# Fitting an 80-residue minibinder to a bacterial integrase

## The starting design and how it sits

The target is a site-specific integrase from Bacillales; the sequence shown may be only one of its domains. The structures are computed, and every verdict on binding is a prediction based on a score of the modelled interface, not a measurement.

Target sequence: MRSYSVEKTIRKNGEHSVVLVDEGLNIVEEVALFLQYLEGKGMALNTTESYCRGLKEYFTWLSREGLRFYEVNKRSMISFIDFIKSEDVGKKEEKSARTINKYLATVASFYRYYEGVVLTTFPLSS

Starting design: MSKLKGLSREERIKEYKRLDKEQQEKFDELYKAFEEDDDERFFKTLEEIFRIGLRMEVLGLLIENEAEAKEEYFDLLDNQ

Co-folded model of the target and the binder:
């Protein structure tokens, strides 16, 4: 079972950043590239940190399922949707909807960024 | 986008709730397409779910953190 952590860092240009690291302290490169893209487009650090935490949960879920992010399919996507809905069902309706959508928007943004790389595996744009 | 720029806080909350309802309907359609083994409908519905989710995220950011949303707002409306 893989373990991940969200780490705050400072890039060479002095800008604050967030990275996801695995238990071997290796940067998860696919997440780093995505977050750097968001940061380069002007996304606030609080928001990219929130997305990194969502991706920590997503990558933890992928690890439990024995999947890499480019190996997901319609069955695994249904399972993921069930997972995010089950985590928040029944607590507070308004907060639950915002929390569920935060996960969903994070994963959606991540895959739209990689659309050209993973089209054969997860064709979100077609 | 001038639409999001022009909305009041109350209008943003109303639109967020409207989109949430639409998204719940799309989830139901997704499950149905999965059960019917209709791949074309499944992936088209998933794309709509994601697109609705991204609109809801922008609205949520505008509702919850106005300072962050103003920065993103300028990025969306001025030069993108």
């Amino acid at each position: 079972m893989r373990s991940y952590s969200v780490e705050k860092t400072i890039r060479k240009n002095g800008e604050h950043s967030v990275v996801l690291v695995d238990e071997g302290l290796n940067i998860v490169e696919e997440v780093a590239l995505f977050l750097q893209y968001l940061e380069g487009k002007g996304m606030a650090l609080n928001t990219t940190e929130s997305y990194c935490r969502g991706l920590k949960e997503y990558f933890t879920w992928l690890s439990r399922e024995g999947l890499r992010f480019y190996e997901v399919n319609k069955r695994s996507m249904i399972s993921f949707i069930d997972f995010i809905k089950s985590e928040d069902v029944g607590k507070k309706e308004e907060k639950s909807a915002r929390t569920i959508n935060k996960y969903l928007a994070t994963v959606a943004s991540f895959y739209r960024y990689y659309e050209g790389v993973v089209l054969t595996t997860f064709p979100l744009s077609s | 986008m001038s639409k999001l720029k022009g909305l009041s806080r109350e209008e943003r909350i109303k639109e967020y709730k409207r989109l949430d309802k639409e998204q719940q309907e799309k989830f139901d359609e997704l499950y149905k397409a999965f059960e019917e083994d209709d791949d074309e409908r499944f992936f088209k519905t998933l794309e709509e779910i994601f697109r609705i989710g991204l609109r809801m995220e922008v609205l949520g950011l505008l509702i919850e953190n106005e300072a962050e949303a103003k920065e993103e707002y300028f990025d969306l409306l001025d030069n993108q």

The binder lays two helices across the target. From helix 1, Phe27, Leu30, Tyr31 and Phe34 cover the target's Ile78, Ile81 and Leu104. From helix 2, Phe42, Phe43, Leu46, Ile49 and Phe50 continue that greasy surface toward the target's Leu124. Charge frames it: binder Asp37 and Asp39 pair with target Lys74, while binder Glu57 and Glu64 reach target Arg98. The loop and short helix 3 that follow make little steady contact.

## The greasy face and far half of helix 2

What happens when two helix 2 aromatics are trimmed, Phe42 to Leu and Phe50 to Leu? The variant ranks far lower, so the parent sequence stays as it was. Phe50 lies against the target's Leu104, Ala108 and Leu124; Leu50 only grazes Leu104. Leu42 keeps Ile78 but trades Lys74 for Arg75. Leucine is smaller and has no ring, which probably leaves the surface less well covered, though the pair cannot be separated.

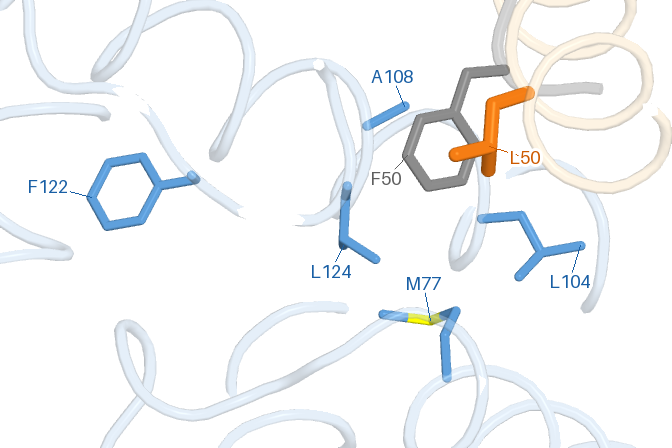
Phe50 to Leu, near target Met77, Leu104, Ala108, Phe122 and Leu124; the old side chain is gray, the new one orange and the target blue. Each close-up shows one of several predicted models, with close polar atoms joined by dashes; a bond that most other predictions lack is treated as absent in the text.

How does the complex respond to Glu57 to Lys, Glu71 to Asp and Glu72 to Phe together? This variant is predicted to diminish binding, and the parent sequence is kept. Glu57 pairs with the target's Arg98 and Lys102, and Lys57 loses both, plausibly because like charges repel. The other two substitutions gain contacts: Asp71 hydrogen-bonds to Thr47 and to the backbone of Ala44, and Phe72 meets Thr47 and Tyr51. The pose also shifts, so blame stays shared.

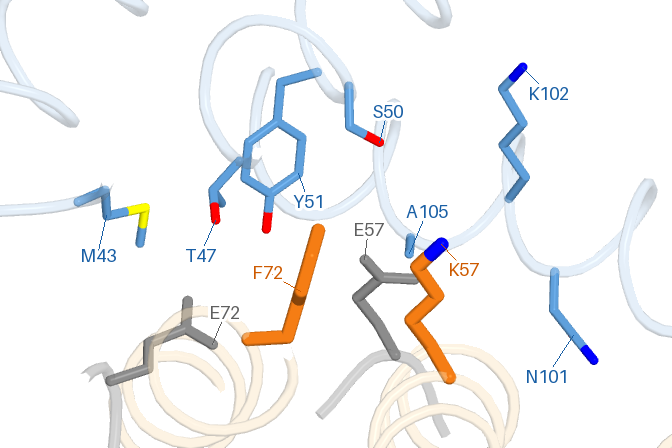
Glu57 to Lys and Glu72 to Phe, with target Met43, Thr47, Ser50, Tyr51, Asn101, Lys102 and Ala105.

What if Leu54 becomes Glu, Glu57 becomes Tyr and Leu76 becomes Tyr? The modelled interface improves, and all three substitutions enter the parent sequence. Glu54 now forms a salt bridge with the target's Arg112, a natural match of opposite charges. Tyr57 gives up its predecessor's charge pairs but lies along Asn101, Lys102 and Ala105. Tyr76 finds no lasting partner. The pose shifts, and Phe50 gains the target's Phe80 and Val107; no single substitution can claim the result.

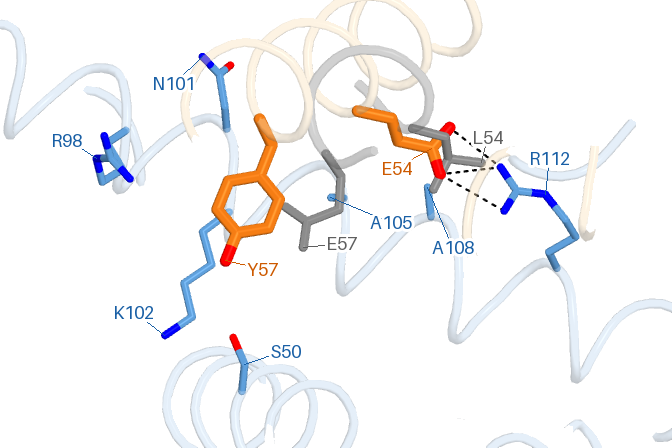
Glu57 to Tyr and Leu54 to Glu, with target Ser50, Arg98, Asn101, Lys102, Ala105, Ala108 and Arg112.

## Helix 1 and the turn into helix 2

Can Leu30 to Trp, Phe43 to Leu and Met56 to Tyr add up to a better fit? Predicted affinity decreases sharply, and the parent sequence is unchanged. Trp30 spreads over the target's Met77, Ile78 and Ile81, and Tyr56 adds Ala97 to Asn101. Leu43, however, loses Phe43's contacts with Lys74 and Pro123, perhaps because it is too short to reach them. Phe50 also loses Phe80 and Leu124, so new contacts at two positions do not rescue the whole.

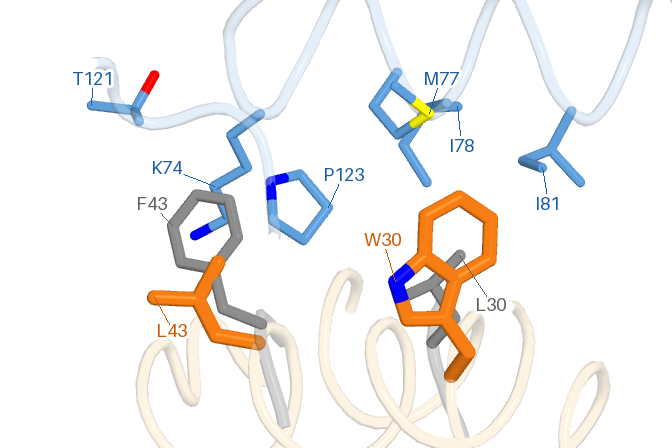
Leu30 to Trp and Phe43 to Leu, with target Lys74, Met77, Ile78, Ile81, Thr121 and Pro123.

How does helix 1 take Tyr16 to Trp, Tyr31 to Arg and Phe34 to Val? The variant ranks lower and is not carried forward. Tyr31 touches the target's Ile78 and hydrogen-bonds to Asp82; Arg31 turns that bond into a salt bridge but leaves Ile78. Val34 keeps Ile78 and loses Lys74 and Arg75, as a smaller side chain might. Trp16 settles on Ala97. The three effects cannot be told apart.

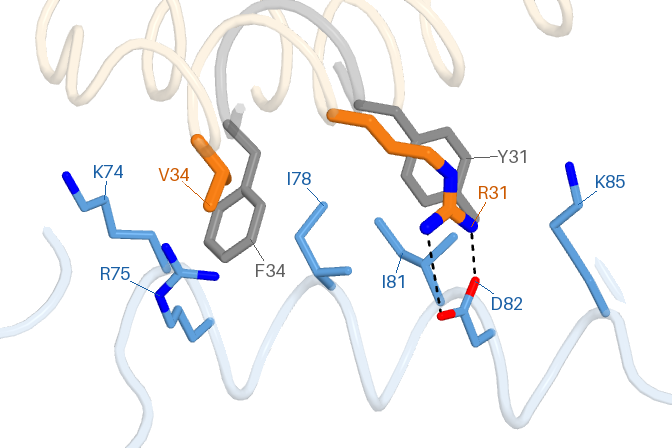
Tyr31 to Arg and Phe34 to Val, with target Lys74, Arg75, Ile78, Ile81, Asp82 and Lys85.

## Across helix 2

What does Phe50 to Leu do in the current parent sequence, alongside Asn79 to Trp? The substitutions are predicted to destabilize the complex by a wide margin, so neither is kept. Phe50 now touches the target's Phe80, Leu104, Val107, Ala108 and Leu124; Leu50 holds only Leu104 and Ala108. The lost bulk is a likely cause, since Trp79 merely brushes Lys41, but its own effect is not isolated.

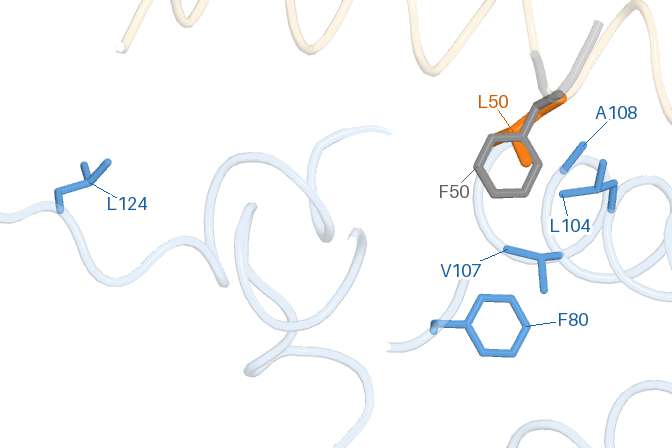
Phe50 to Leu, with target Phe80, Leu104, Val107, Ala108 and Leu124.

Do Glu54 to Gln and Met56 to Tyr suit the far half of the helix? The modelled interface deteriorates badly, and the parent sequence stands. Gln54 still rests on the target's Ala105 and Ala108 but, being uncharged, cannot keep the salt bridge with Arg112. Tyr56 again adds Ala97 while holding Asn101. The pose shifts and Phe50 trades Phe80 for Met77, so the lost charge is only part of the picture.

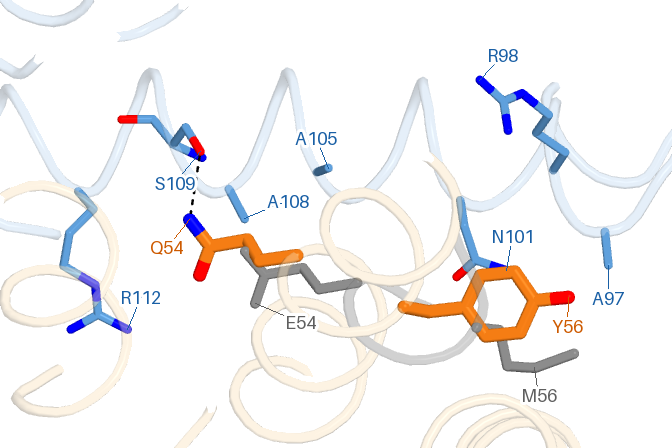
Glu54 to Gln and Met56 to Tyr, with target Ala97, Arg98, Asn101, Ala105, Ala108, Ser109 and Arg112.

What follows from Phe27 to Tyr, Asp39 to Val and Phe42 to Val? Binding is predicted to diminish, and the parent sequence remains. Tyr27 keeps its predecessor's contacts with the target's Ile81 and Lys85. Val39 has no charge to pair with Lys74, and Val42 only skims Lys74 and Ile78. Neighbouring Asp37 loses its own salt bridge with Lys74. The weakness appears to gather around that lysine, without showing which substitution matters most.

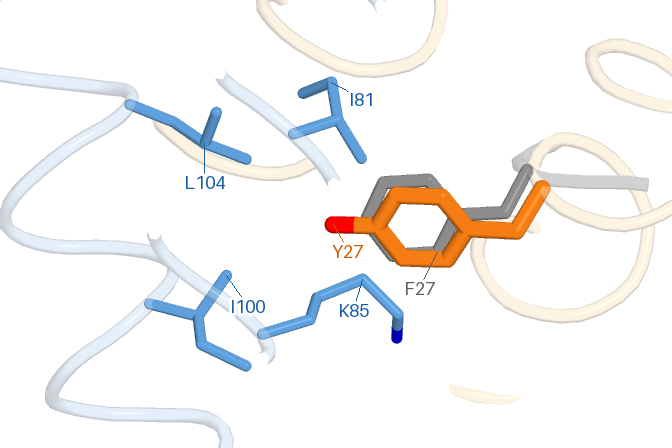
Phe27 to Tyr, with target Ile81, Lys85, Ile100 and Leu104.

## The second loop and helix 3

Can the loop before helix 3 do more with Ala67 to Pro and Glu71 to Ser? This variant ranks higher, and both substitutions join the parent sequence. Ser71 lies against the target's Met43 and hydrogen-bonds to Thr47 and to the backbone of Ala44, a role open to a small polar side chain. Pro67 just grazes Asn46. Nearby, Glu68 meets Asn46, and Tyr73 reaches Leu38 and pairs backbone to backbone with Lys41. Glu64 loses its salt bridge with Arg98, and the two substitutions are not separated.

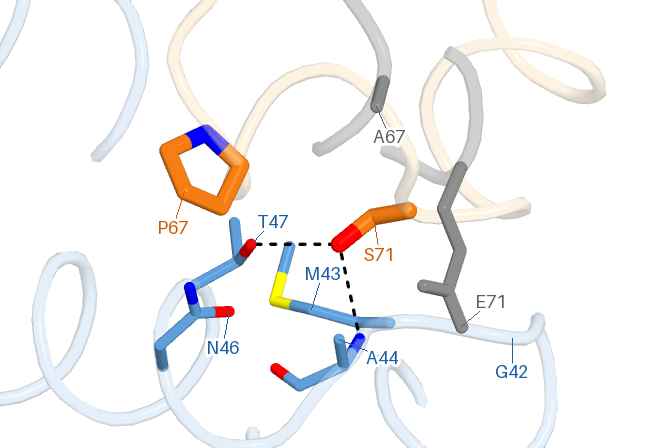
Glu71 to Ser and Ala67 to Pro, with target Gly42, Met43, Ala44, Asn46 and Thr47, the old binder laid onto the new pose.

Would Tyr57 to Thr and Glu72 to Tyr serve this arrangement? Predicted affinity decreases, and the parent sequence is retained. Thr57 hydrogen-bonds to the backbone of the target's Asn101 and Lys102 but keeps only Ala105 as a packing partner, as its small size might suggest. Tyr72 meets Thr47, Tyr51 and Ser50, while Glu72's backbone pairing with Gly42 disappears. Phe50 also loses Phe80.

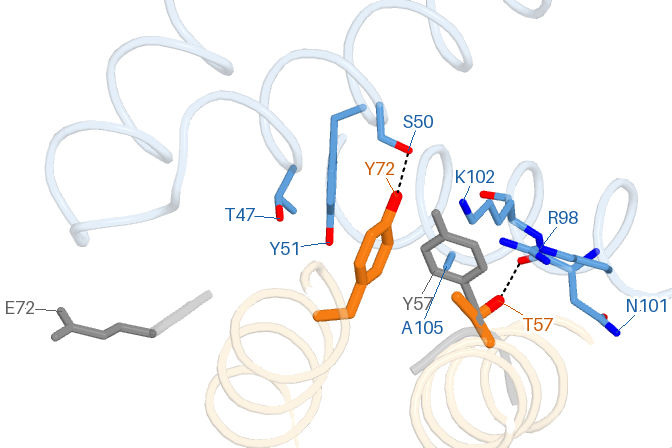
Tyr57 to Thr and Glu72 to Tyr, with target Thr47, Ser50, Tyr51, Arg98, Asn101, Lys102 and Ala105.

## Helix 2 revisited, from rim to core

Do Glu47 to Lys, Gly60 to Asp and Glu64 to Asp change the balance at the rim? The variant ranks about level, and the parent sequence is kept. Lys47 gains the target's Leu124, Ser125 and Ser126, while Asp60 and Asp64 both form salt bridges with Arg98, as opposite charges can. Against this, Ser71 leaves Met43 and Tyr73 loses its backbone pairing with Lys41. Those losses may offset the gains.

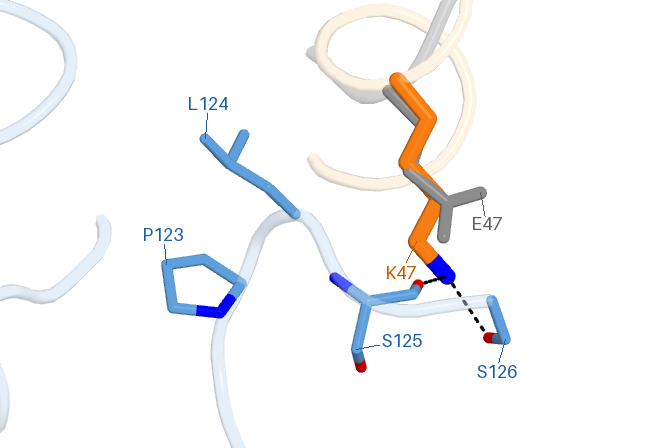
Glu47 to Lys, with target Pro123, Leu124, Ser125 and Ser126.

What becomes of the interface with Phe27 to His, Phe42 to Tyr and Gly53 to Asn? It is predicted to be strongly destabilized, so nothing is carried forward. The direct contacts hardly explain this: His27 keeps the target's Ile81 and Lys85, Tyr42 loses Met77 but hydrogen-bonds to the backbone of Lys74, and Asn53 hydrogen-bonds to Asn101. Elsewhere Gln23 loses Asn101, Leu46 loses Ile81 and Ile49 loses Leu104. The cause remains open.

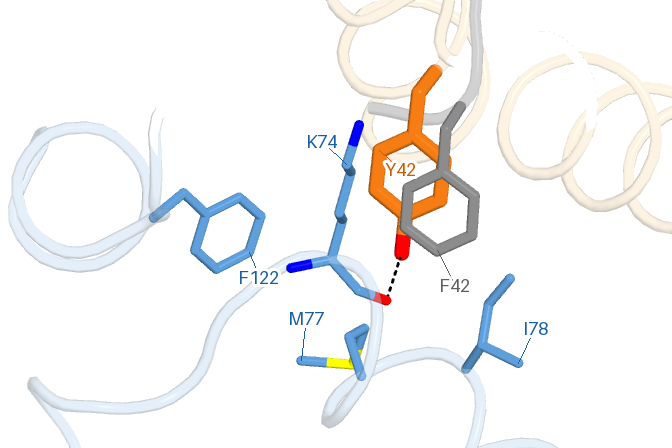
Phe42 to Tyr, with target Lys74, Met77, Ile78 and Phe122.

Does moving a hydroxyl matter, with Phe50 to Tyr and Tyr57 to Phe? The variant ranks far lower, leaving the parent sequence in place. Tyr50 retains the target's Leu104, Val107 and Ala108 but loses Phe80 and Leu124; a polar hydroxyl may be unwelcome among such greasy neighbours. Phe57 keeps every earlier contact and adds Tyr51. That points toward position 50 without proving it.

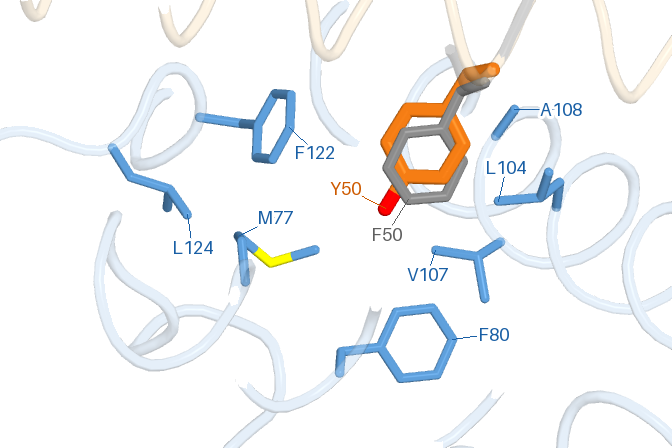
Phe50 to Tyr, with target Met77, Phe80, Leu104, Val107, Ala108, Phe122 and Leu124.

How much rests on the side chains removed by Gln23 to Ala, Phe43 to Lys and Glu68 to Ala? Binding is predicted to diminish greatly, and the parent sequence stays. Ala23 loses the hydrogen bond to the target's Asn101. Ala68 loses Asn46, Ser50 and a backbone hydrogen bond to Thr47. Lys43 leaves Lys74 for Leu119, perhaps helped away by like charge. Three sites lose contacts at once, so their shares are unknown.

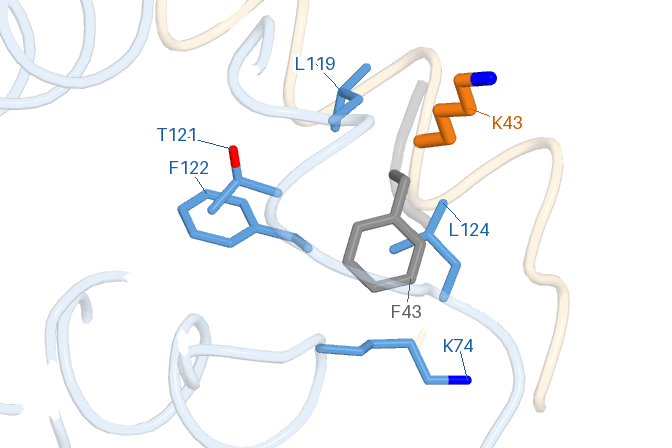
Phe43 to Lys, with target Lys74, Leu119, Thr121, Phe122 and Leu124.

Can position 43 take a different aromatic, in Phe43 to Tyr with Gly60 to Asp? There is no clear change in predicted binding, and the parent sequence is not replaced. Tyr43 still covers the target's Lys74, adds Pro123 and hydrogen-bonds to the backbone of Lys74. Asp60 again pairs with Arg98, while Ser71 again leaves Met43. Keeping the ring probably helps position 43 tolerate the swap.

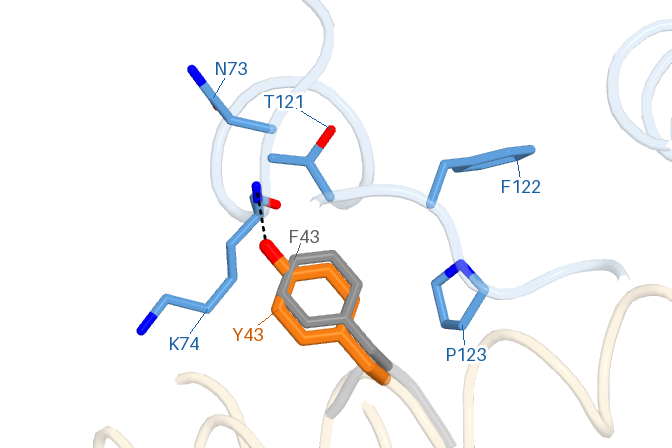
Phe43 to Tyr, with target Asn73, Lys74, Thr121, Phe122 and Pro123.

What do Phe43 to Ser, Glu54 to Leu and Ser71 to Val do in combination? The modelled interface deteriorates severely, and the parent sequence holds. Ser43 has no lasting contact. Leu54 stays on the target's Ala105 but, without a charge, loses the salt bridge with Arg112. Val71 cannot replace Ser71's side-chain hydrogen bonds and also leaves Met43. Each position loses something, so none can be singled out.

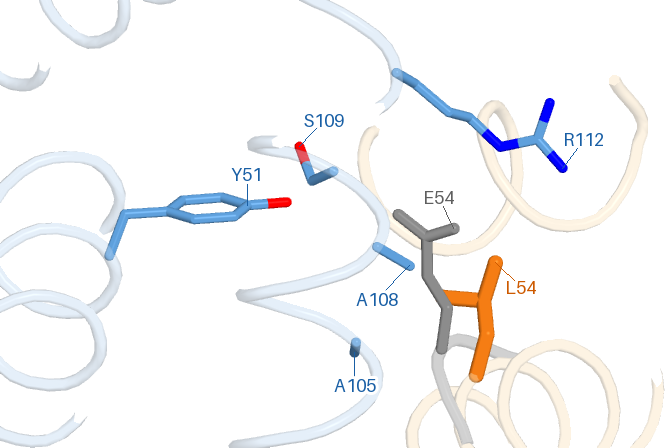
Glu54 to Leu, with target Tyr51, Ala105, Ala108, Ser109 and Arg112.

The best design overall is therefore the parent sequence that carries Glu54, Tyr57, Pro67, Ser71 and Tyr76. It is predicted to bind far better than the starting design.

Final design: MSKLKGLSREERIKEYKRLDKEQQEKFDELYKAFEEDDDERFFKTLEEIFRIGERMYVLGLLIENEPEAKSEYFDYLDNQ

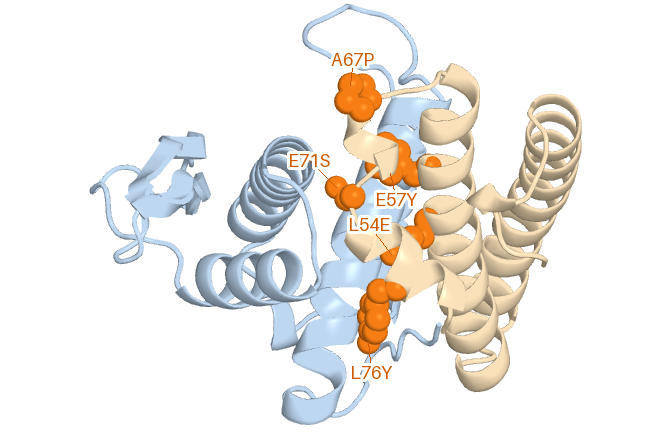
The whole final complex, with the target pale blue, the binder pale orange and the side chains that differ from the start as orange spheres.

## What this target wants from a binder

The predictions favor a large, greasy aromatic at binder position 50, set among the target's Phe80, Leu104, Val107, Ala108 and Leu124. Leucine, tried twice, and tyrosine all come with much lower ranks, though always with a companion substitution. Position 43 favors an aromatic beside target Lys74: tyrosine holds level, while variants with leucine, lysine or serine fall far behind. Phenylalanine at 42 is also the safest choice, since variants with leucine, valine or tyrosine all rank lower.

Charge should answer charge. Glutamate at 54 suits target Arg112, and variants that replace it with glutamine or leucine do much worse. Acids at 37 and 39 suit Lys74, and aspartate at 60 can reach Arg98 without a clear overall gain. At 57, tyrosine is the best-supported choice beside Asn101, Lys102 and Ala105, while lysine faces like charge there.

In the second loop, a small polar side chain at 71 can bond with Thr47 and the backbone of Ala44, and glutamate at 68 adds contacts with Asn46 and Ser50. What to avoid is trimming the aromatic core, removing the charge at 54, or judging a substitution by its new contacts alone: tyrosine at 56 gains a neighbour both times, yet both variants rank far lower. Because substitutions came in groups, these remain leanings rather than rules.